Designing a minibinder against an anti-sigma B factor antagonist

The target is an anti-sigma B factor antagonist from Gammaproteobacteria.

Target sequence: MNEINNDREVMSFEGDMTIYTAESIKQDLFSEISKKKHIDVDLSDVSEFDTAGFQALIFGKKYASDSGIELRICGASEAVSEVFQLYGMSDVLESHHES

Starting binder, the first reference: NKRLSKARRRELAVMLERMEEMLPEIAELMGWTEEELRRRYRRAKKAFLETVKEQNAEDELLN

Computed backbone of the complex, before any changes:
């Protein structure tokens, strides 16, 4: 019996979310989505964040949505927030599990 | 609003240009119309370019 549980899995990333790590980040997200659990991504410890990191998150969020999985960003460092603010997309950074 | 390094200003400028190519995907994901997202993009771009112009001028005064 396969029941989709509303339990959420927390994934934390730290250090660089850049061209050098974006593919690994995508593969980790795809693997977790295949487990059919909703995902909270914690980016509070990300020290570097560029276009490739942003694209990895957007692709992961779209892939999750296409698979019926909710992917939320539950924390964001200053580096991450700066990029989302640049795009006028700070709404995507809603914190659901902070404190 | 905070002071950026010259390298970061250039990087953010490139990132802002790339947003225009992603607008249809972002709008679909967020449930926004493309028109509203394009309005946000234009406003954000204008504010960023004004910030860069001010900070470039400050750098010239510090030289």
């Amino acid at each position: 019996m396969n029941e989709i549980n509303n339990d959420r899995e927390v994934m934390s990333f730290e250090g660089d979310m850049t061209i050098y790590t974006a593919e690994s980040i995508k593969q980790d997200l795809f693997s977790e989505i295949s487990k059919k659990k909703h995902i909270d991504v914690d980016l509070s410890d990300v020290s570097e964040f560029d276009t490739a990191g942003f694209q990895a998150l957007i692709f992961g969020k779209k892939y999750a949505s296409d698979s019926g999985i909710e992917l939320r960003i539950c924390g964001a460092s200053e580096a991450v927030s700066e990029v989302f603010q640049l795009y006028g997309m700070s709404d995507v950074l809603e914190s659901h599990h902070e404190s | 609003n905070k002071r950026l390094s010259k390298a970061r200003r250039r990087e953010l400028a490139v990132m802002l240009e790339r947003m225009e190519e992603m607008l249809p995907e972002i709008a679909e994901l967020m449930g926004w119309t493309e028109e509203e997202l394009r309005r946000r993009y234009r406003r954000a771009k204008k504010a960023f370019l004004e910030t860069v112009k001010e900070q470039n001028a400050e750098d010239e005064l510090l030289n």

Every structure and outcome here comes from computation rather than measurement.

Problem: Does F48V damage predicted binding to the target?

Solution: It doesn't; predicted binding is stable, and the reference stays. In the binder's second helix, valine rests against target Leu86 as phenylalanine does. Binder Met15 and Met19 also reach Leu86 now, perhaps compensating for the missing ring.

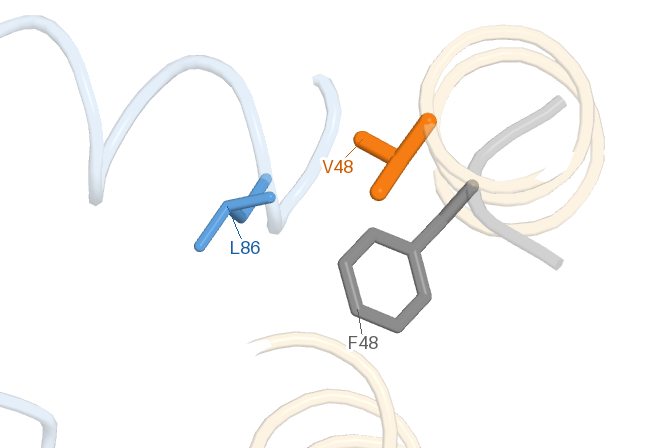
F48V beside target Leu86, with the old side chain gray, the new one orange and the target blue. These views use one predicted model apiece and draw its polar contacts as dashes; the text goes by what most predictions agree on, which may be fewer bonds.

Problem: Is predicted binding diminished in the N1Q+R8Q+E28V candidate?

Solution: Yes, greatly. In the reference, Arg8 on the binder's first helix forms a salt bridge with target Glu82, while binder Asn1 and Glu28 only graze the target. Losing that charge pair is a plausible cause, but the mutations come together and the candidate cannot be placed reliably.

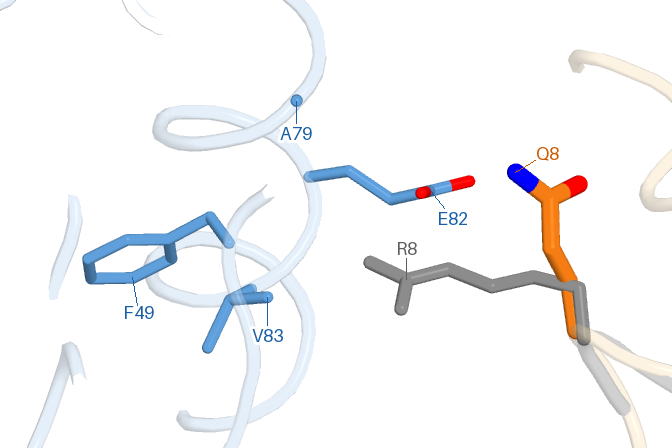
R8Q overlaid on the reference pose, near target Phe49, Ala79, Glu82 and Val83.

Problem: True or false: L4F would cost the binder some predicted binding.

Solution: False; predicted binding is retained. This loop position goes from brushing target Glu82 to lying against it, without an advantage, so the reference stands.

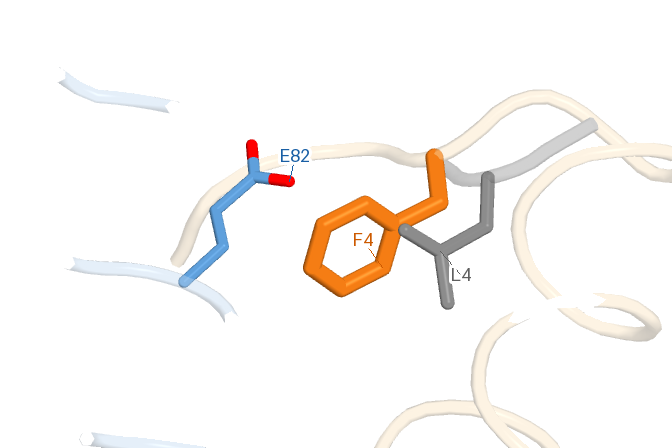
L4F beside target Glu82.

Problem: Can L12V be regarded as beneficial for modelled engagement of the target?

Solution: No, it is predicted to be detrimental. Leu12, in the binder's first helix, sits against target Glu82 and Leu86. Valine is shorter and less suited to helices, which may matter, though this candidate has no dependable pose to inspect.

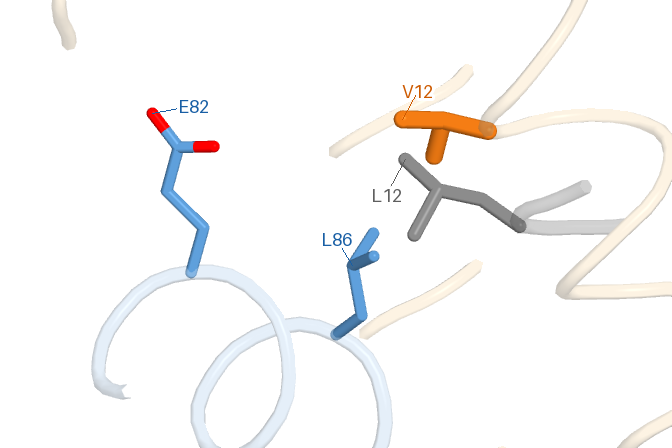
L12V with target Glu82 and Leu86.

Problem: Does A44I damage predicted binding?

Solution: It does; predicted binding suffers. Ala44, in the binder's second helix, lightly touches target Leu86. A bulky isoleucine may crowd this spot, but the candidate's placement is too uncertain to tell.

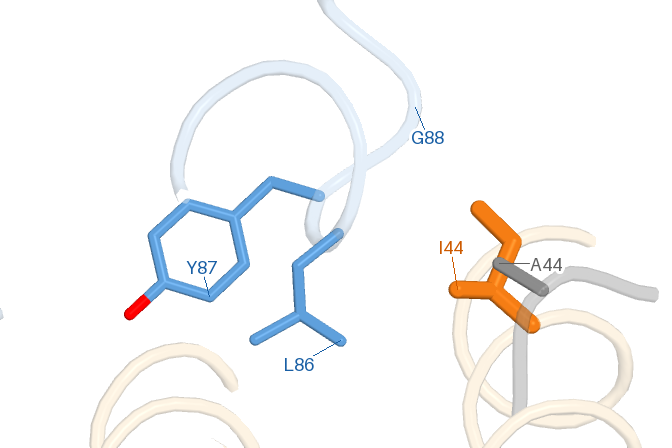
A44I near target Leu86, Tyr87 and Gly88.

Problem: Is computed binding diminished in the M15L candidate?

Solution: No, it is about the same, and the reference is kept. Met15, in the binder's first helix, contacts target Asp50, Thr51 and Val83. Leucine keeps Asp50 and adds a backbone hydrogen bond to target Tyr87, apparently an even trade.

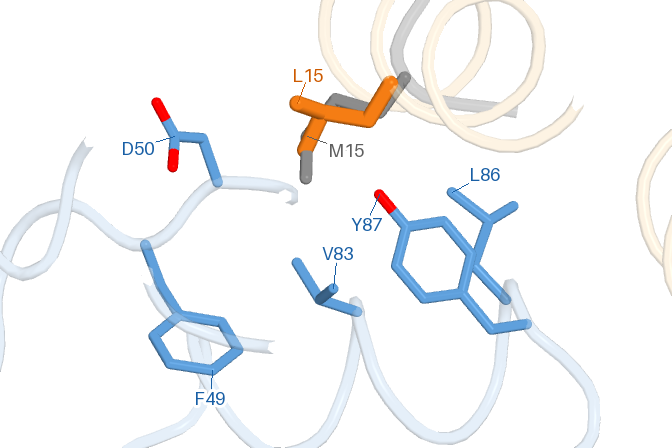
M15L, with the old binder overlaid on the new pose, near target Asp50, Val83 and Tyr87.

Problem: True or false: M30F+A44G+N56D would weaken predicted binding.

Solution: False; predicted binding holds level. Met30, in the binder's first helix, meets target Met89, and phenylalanine extends that reach to Ile58, Lys61 and Val92. In the second helix, Gly44 only skims the target and position 56 stays clear. The broader contact brings no net gain, and nothing carries forward.

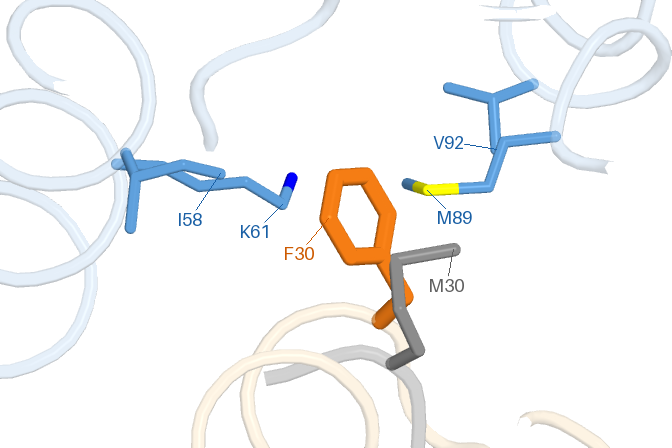
M30F among target Ile58, Lys61, Met89 and Val92.

Problem: Can L61A be regarded as beneficial for predicted engagement?

Solution: No, it is inconsequential and is not kept. Neither side chain at this position in the binder's second helix makes lasting contact with the target.

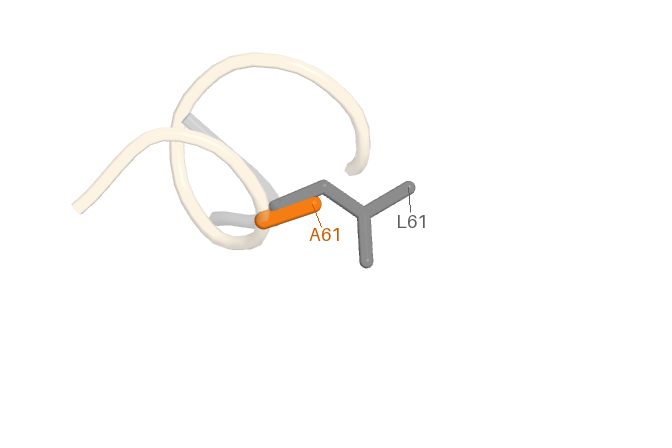
L61A, with no target residue close enough to draw.

Problem: Does R18E+I26V+L37M damage predicted binding?

Solution: It doesn't; predicted binding improves greatly, and this candidate becomes the reference. Binder positions 18 and 37 previously lack stable contacts. Now Glu18, in the first helix, hydrogen-bonds to target Thr51, and Met37, in the second, leans on target Met89. Binder Val26 keeps isoleucine's contacts with target Phe54 and Met89. A carboxylate suits threonine's hydroxyl, and flexible methionine suits a hydrophobic patch, but no single mutation can be given the credit.

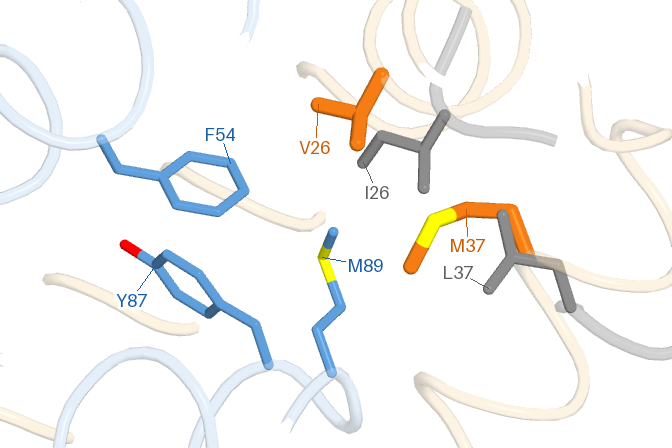
I26V and L37M with target Phe54, Tyr87 and Met89.

Problem: Is predicted binding diminished in the M22Q candidate?

Solution: No; it is enhanced, and M22Q joins the reference. Met22, in the binder's first helix, lies against target Thr51 and Gln55, whereas glutamine hydrogen-bonds to Gln55. An amide probably suits these polar neighbors better, even though binder Glu18 loses some packing against Thr51.

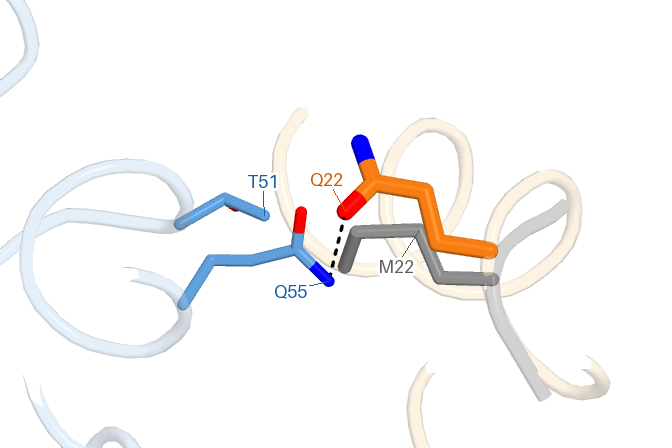
M22Q beside target Thr51 and Gln55.

Problem: True or false: L29V would cost the binder some predicted binding.

Solution: False; it gains predicted binding, and L29V is carried forward. Leu29, in the binder's first helix, touches target Ile58, Phe59 and Lys62. Valine exchanges Phe59 for Lys61, while binder Met30 shifts from target Ile58 to Val92. The smaller side chain may let this end of the helix settle more comfortably.

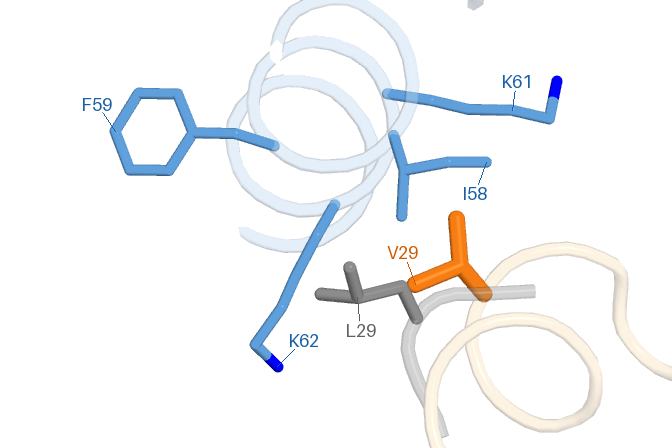
L29V among target Ile58, Phe59, Lys61 and Lys62.

Problem: Can W32A be regarded as beneficial for modelled engagement?

Solution: No, it is predicted to be highly detrimental. From a binder loop, Trp32 covers target Met89 and Val92, which alanine cannot reach. Binder Met30 also loses Met89, and binder Arg40 loses its hydrogen bond to the backbone of target Gly88. The large ring seems both to bury hydrophobic surface and to support its neighbors.

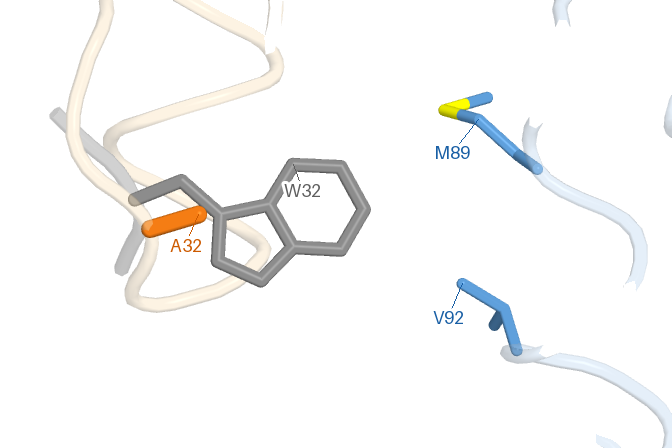
W32A with target Met89 and Val92.

Problem: Does M15V+M30W+R40N damage predicted binding?

Solution: It does; predicted binding suffers badly. Arg40, in the binder's second helix, forms a salt bridge with target Asp91 and a hydrogen bond to the Gly88 backbone, while asparagine merely rests against Gly88. Binder Val15 trades target Asp50 and Val83 for Leu86, and binder Trp30 adds target Ile58 and Ile73. The lost polar bonds may outweigh the added packing, though any of the mutations could contribute.

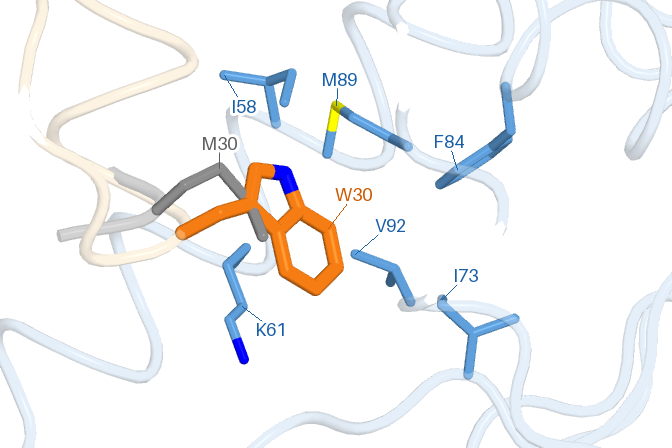
M30W among target Ile58, Lys61, Ile73, Met89 and Val92.

Problem: Is computed binding diminished in the R8K+L16V+V26I candidate?

Solution: Yes, it is diminished. Along the binder's first helix, Lys8 preserves the salt bridge to target Glu82, Val16 still meets target Leu86, and Ile26 adds target Tyr87. Elsewhere, binder Met19 loses target Phe54, and binder Glu11 approaches the like-charged target Glu48. These indirect changes may explain the decline, but cannot be traced to one mutation.

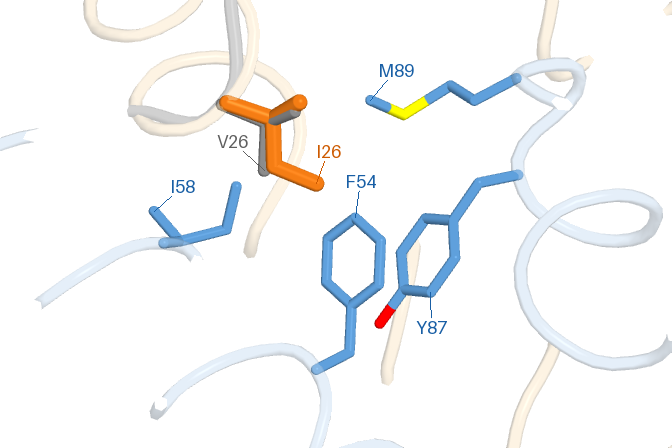
V26I with target Phe54, Ile58, Tyr87 and Met89.

Problem: True or false: L12V would cost the current reference some predicted binding.

Solution: True, much predicted binding is lost. Both leucine and valine touch target Leu86, so the contacts do not explain the drop. Still, L12V has now hurt on its own in two different backgrounds, consistent with valine fitting this helical position poorly.

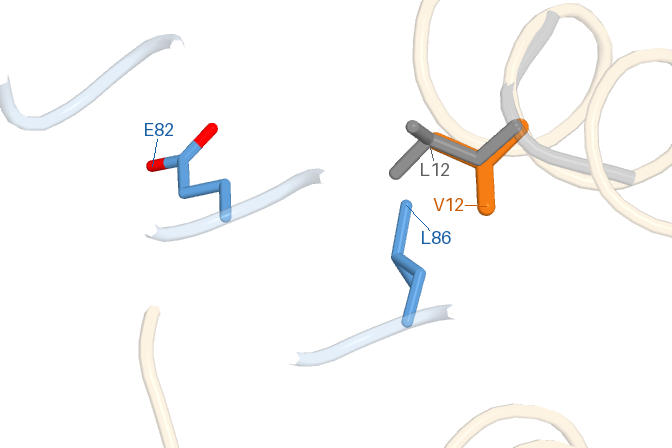
L12V beside target Glu82 and Leu86.

Problem: Can K2L+L12Y+A44D be regarded as beneficial for predicted engagement?

Solution: No, it is strongly detrimental in the model. Binder Tyr12 keeps target Leu86 and hydrogen-bonds to target Glu82, which the binder's loop residue Leu2 now also touches. Meanwhile, binder Arg8 loses its salt bridge to Glu82, and binder Asp44 brings a charge against target Gly88. Either could be costly, but their effects are not separated.

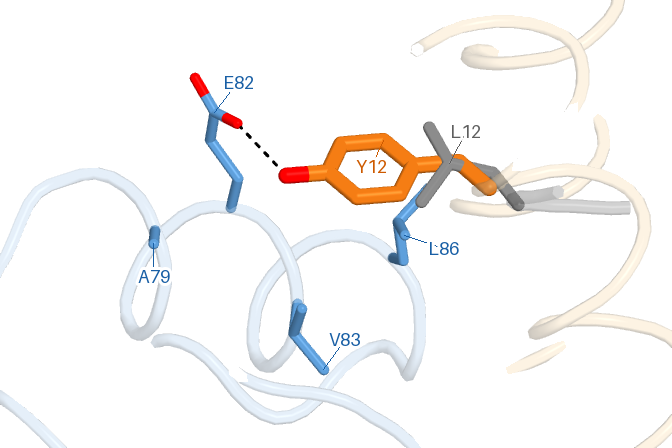
L12Y near target Ala79, Glu82, Val83 and Leu86.

Problem: Does M15Q+Q22M+M30F damage predicted binding?

Solution: It does; predicted binding suffers. Binder Gln15 gives up target Val83 and gains a hydrogen bond to the backbone of target Thr51, while binder Phe30 adds target Ile58. Binder Met22 contacts target Thr51, Phe54 and Gln55, where the reference's Gln22 now only grazes Gln55. Undoing the favorable M22Q may contribute, as may making position 15 polar.

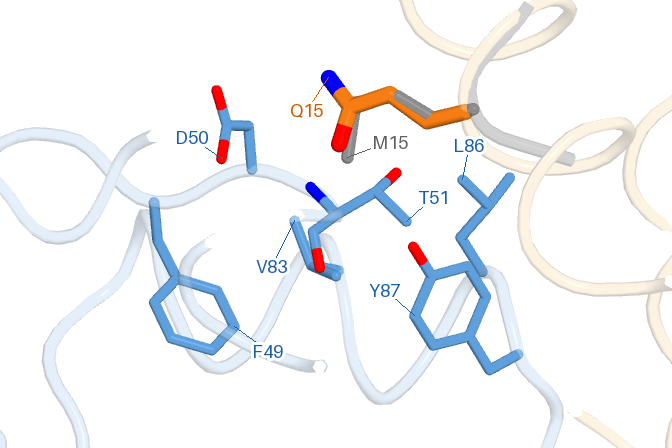
M15Q near target Asp50, Thr51 and Val83.

The best design overall carries R18E+M22Q+I26V+L29V+L37M. It ranks far above the start in predicted binding, and its interface is modelled with confidence.

Final binder: NKRLSKARRRELAVMLEEMEEQLPEVAEVMGWTEEEMRRRYRRAKKAFLETVKEQNAEDELLN

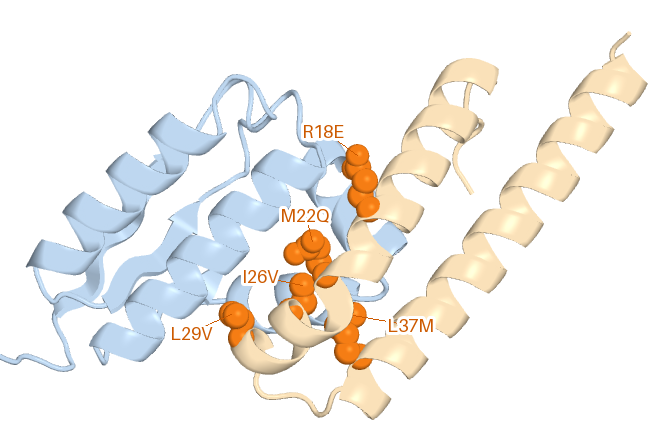
The final complex, with the target pale blue, the binder pale orange and side chains that differ from the start as orange spheres.

The predictions favor a binder that covers the target's hydrophobic surface with well-fitted nonpolar side chains. Binder Leu12, Leu16 and Phe48 gather around target Leu86, binder Met15 meets target Asp50 and Val83, and binder Met19 lies against target Phe54 and Tyr87. Binder Val26, Val29, Met30, Trp32 and Met37 cover the patch around target Ile58, Met89 and Val92. Single mutations argue most clearly for leucine at 12, a compact valine at 29 and a large tryptophan at 32.

Around this surface, the predictions favor matched polar partners: binder Arg8 with target Glu82, binder Glu18 with target Thr51, binder Gln22 near target Gln55, and binder Arg40 with target Gly88 and Asp91. Of these, only Gln22 is tested alone.

They disfavor valine at binder position 12, alanine at 32 and isoleucine at 44, and candidates that give up either salt bridge fare poorly. Extra contact is no guarantee of progress, since neither phenylalanine at 4 nor any candidate with an aromatic ring at 30 improves predicted binding.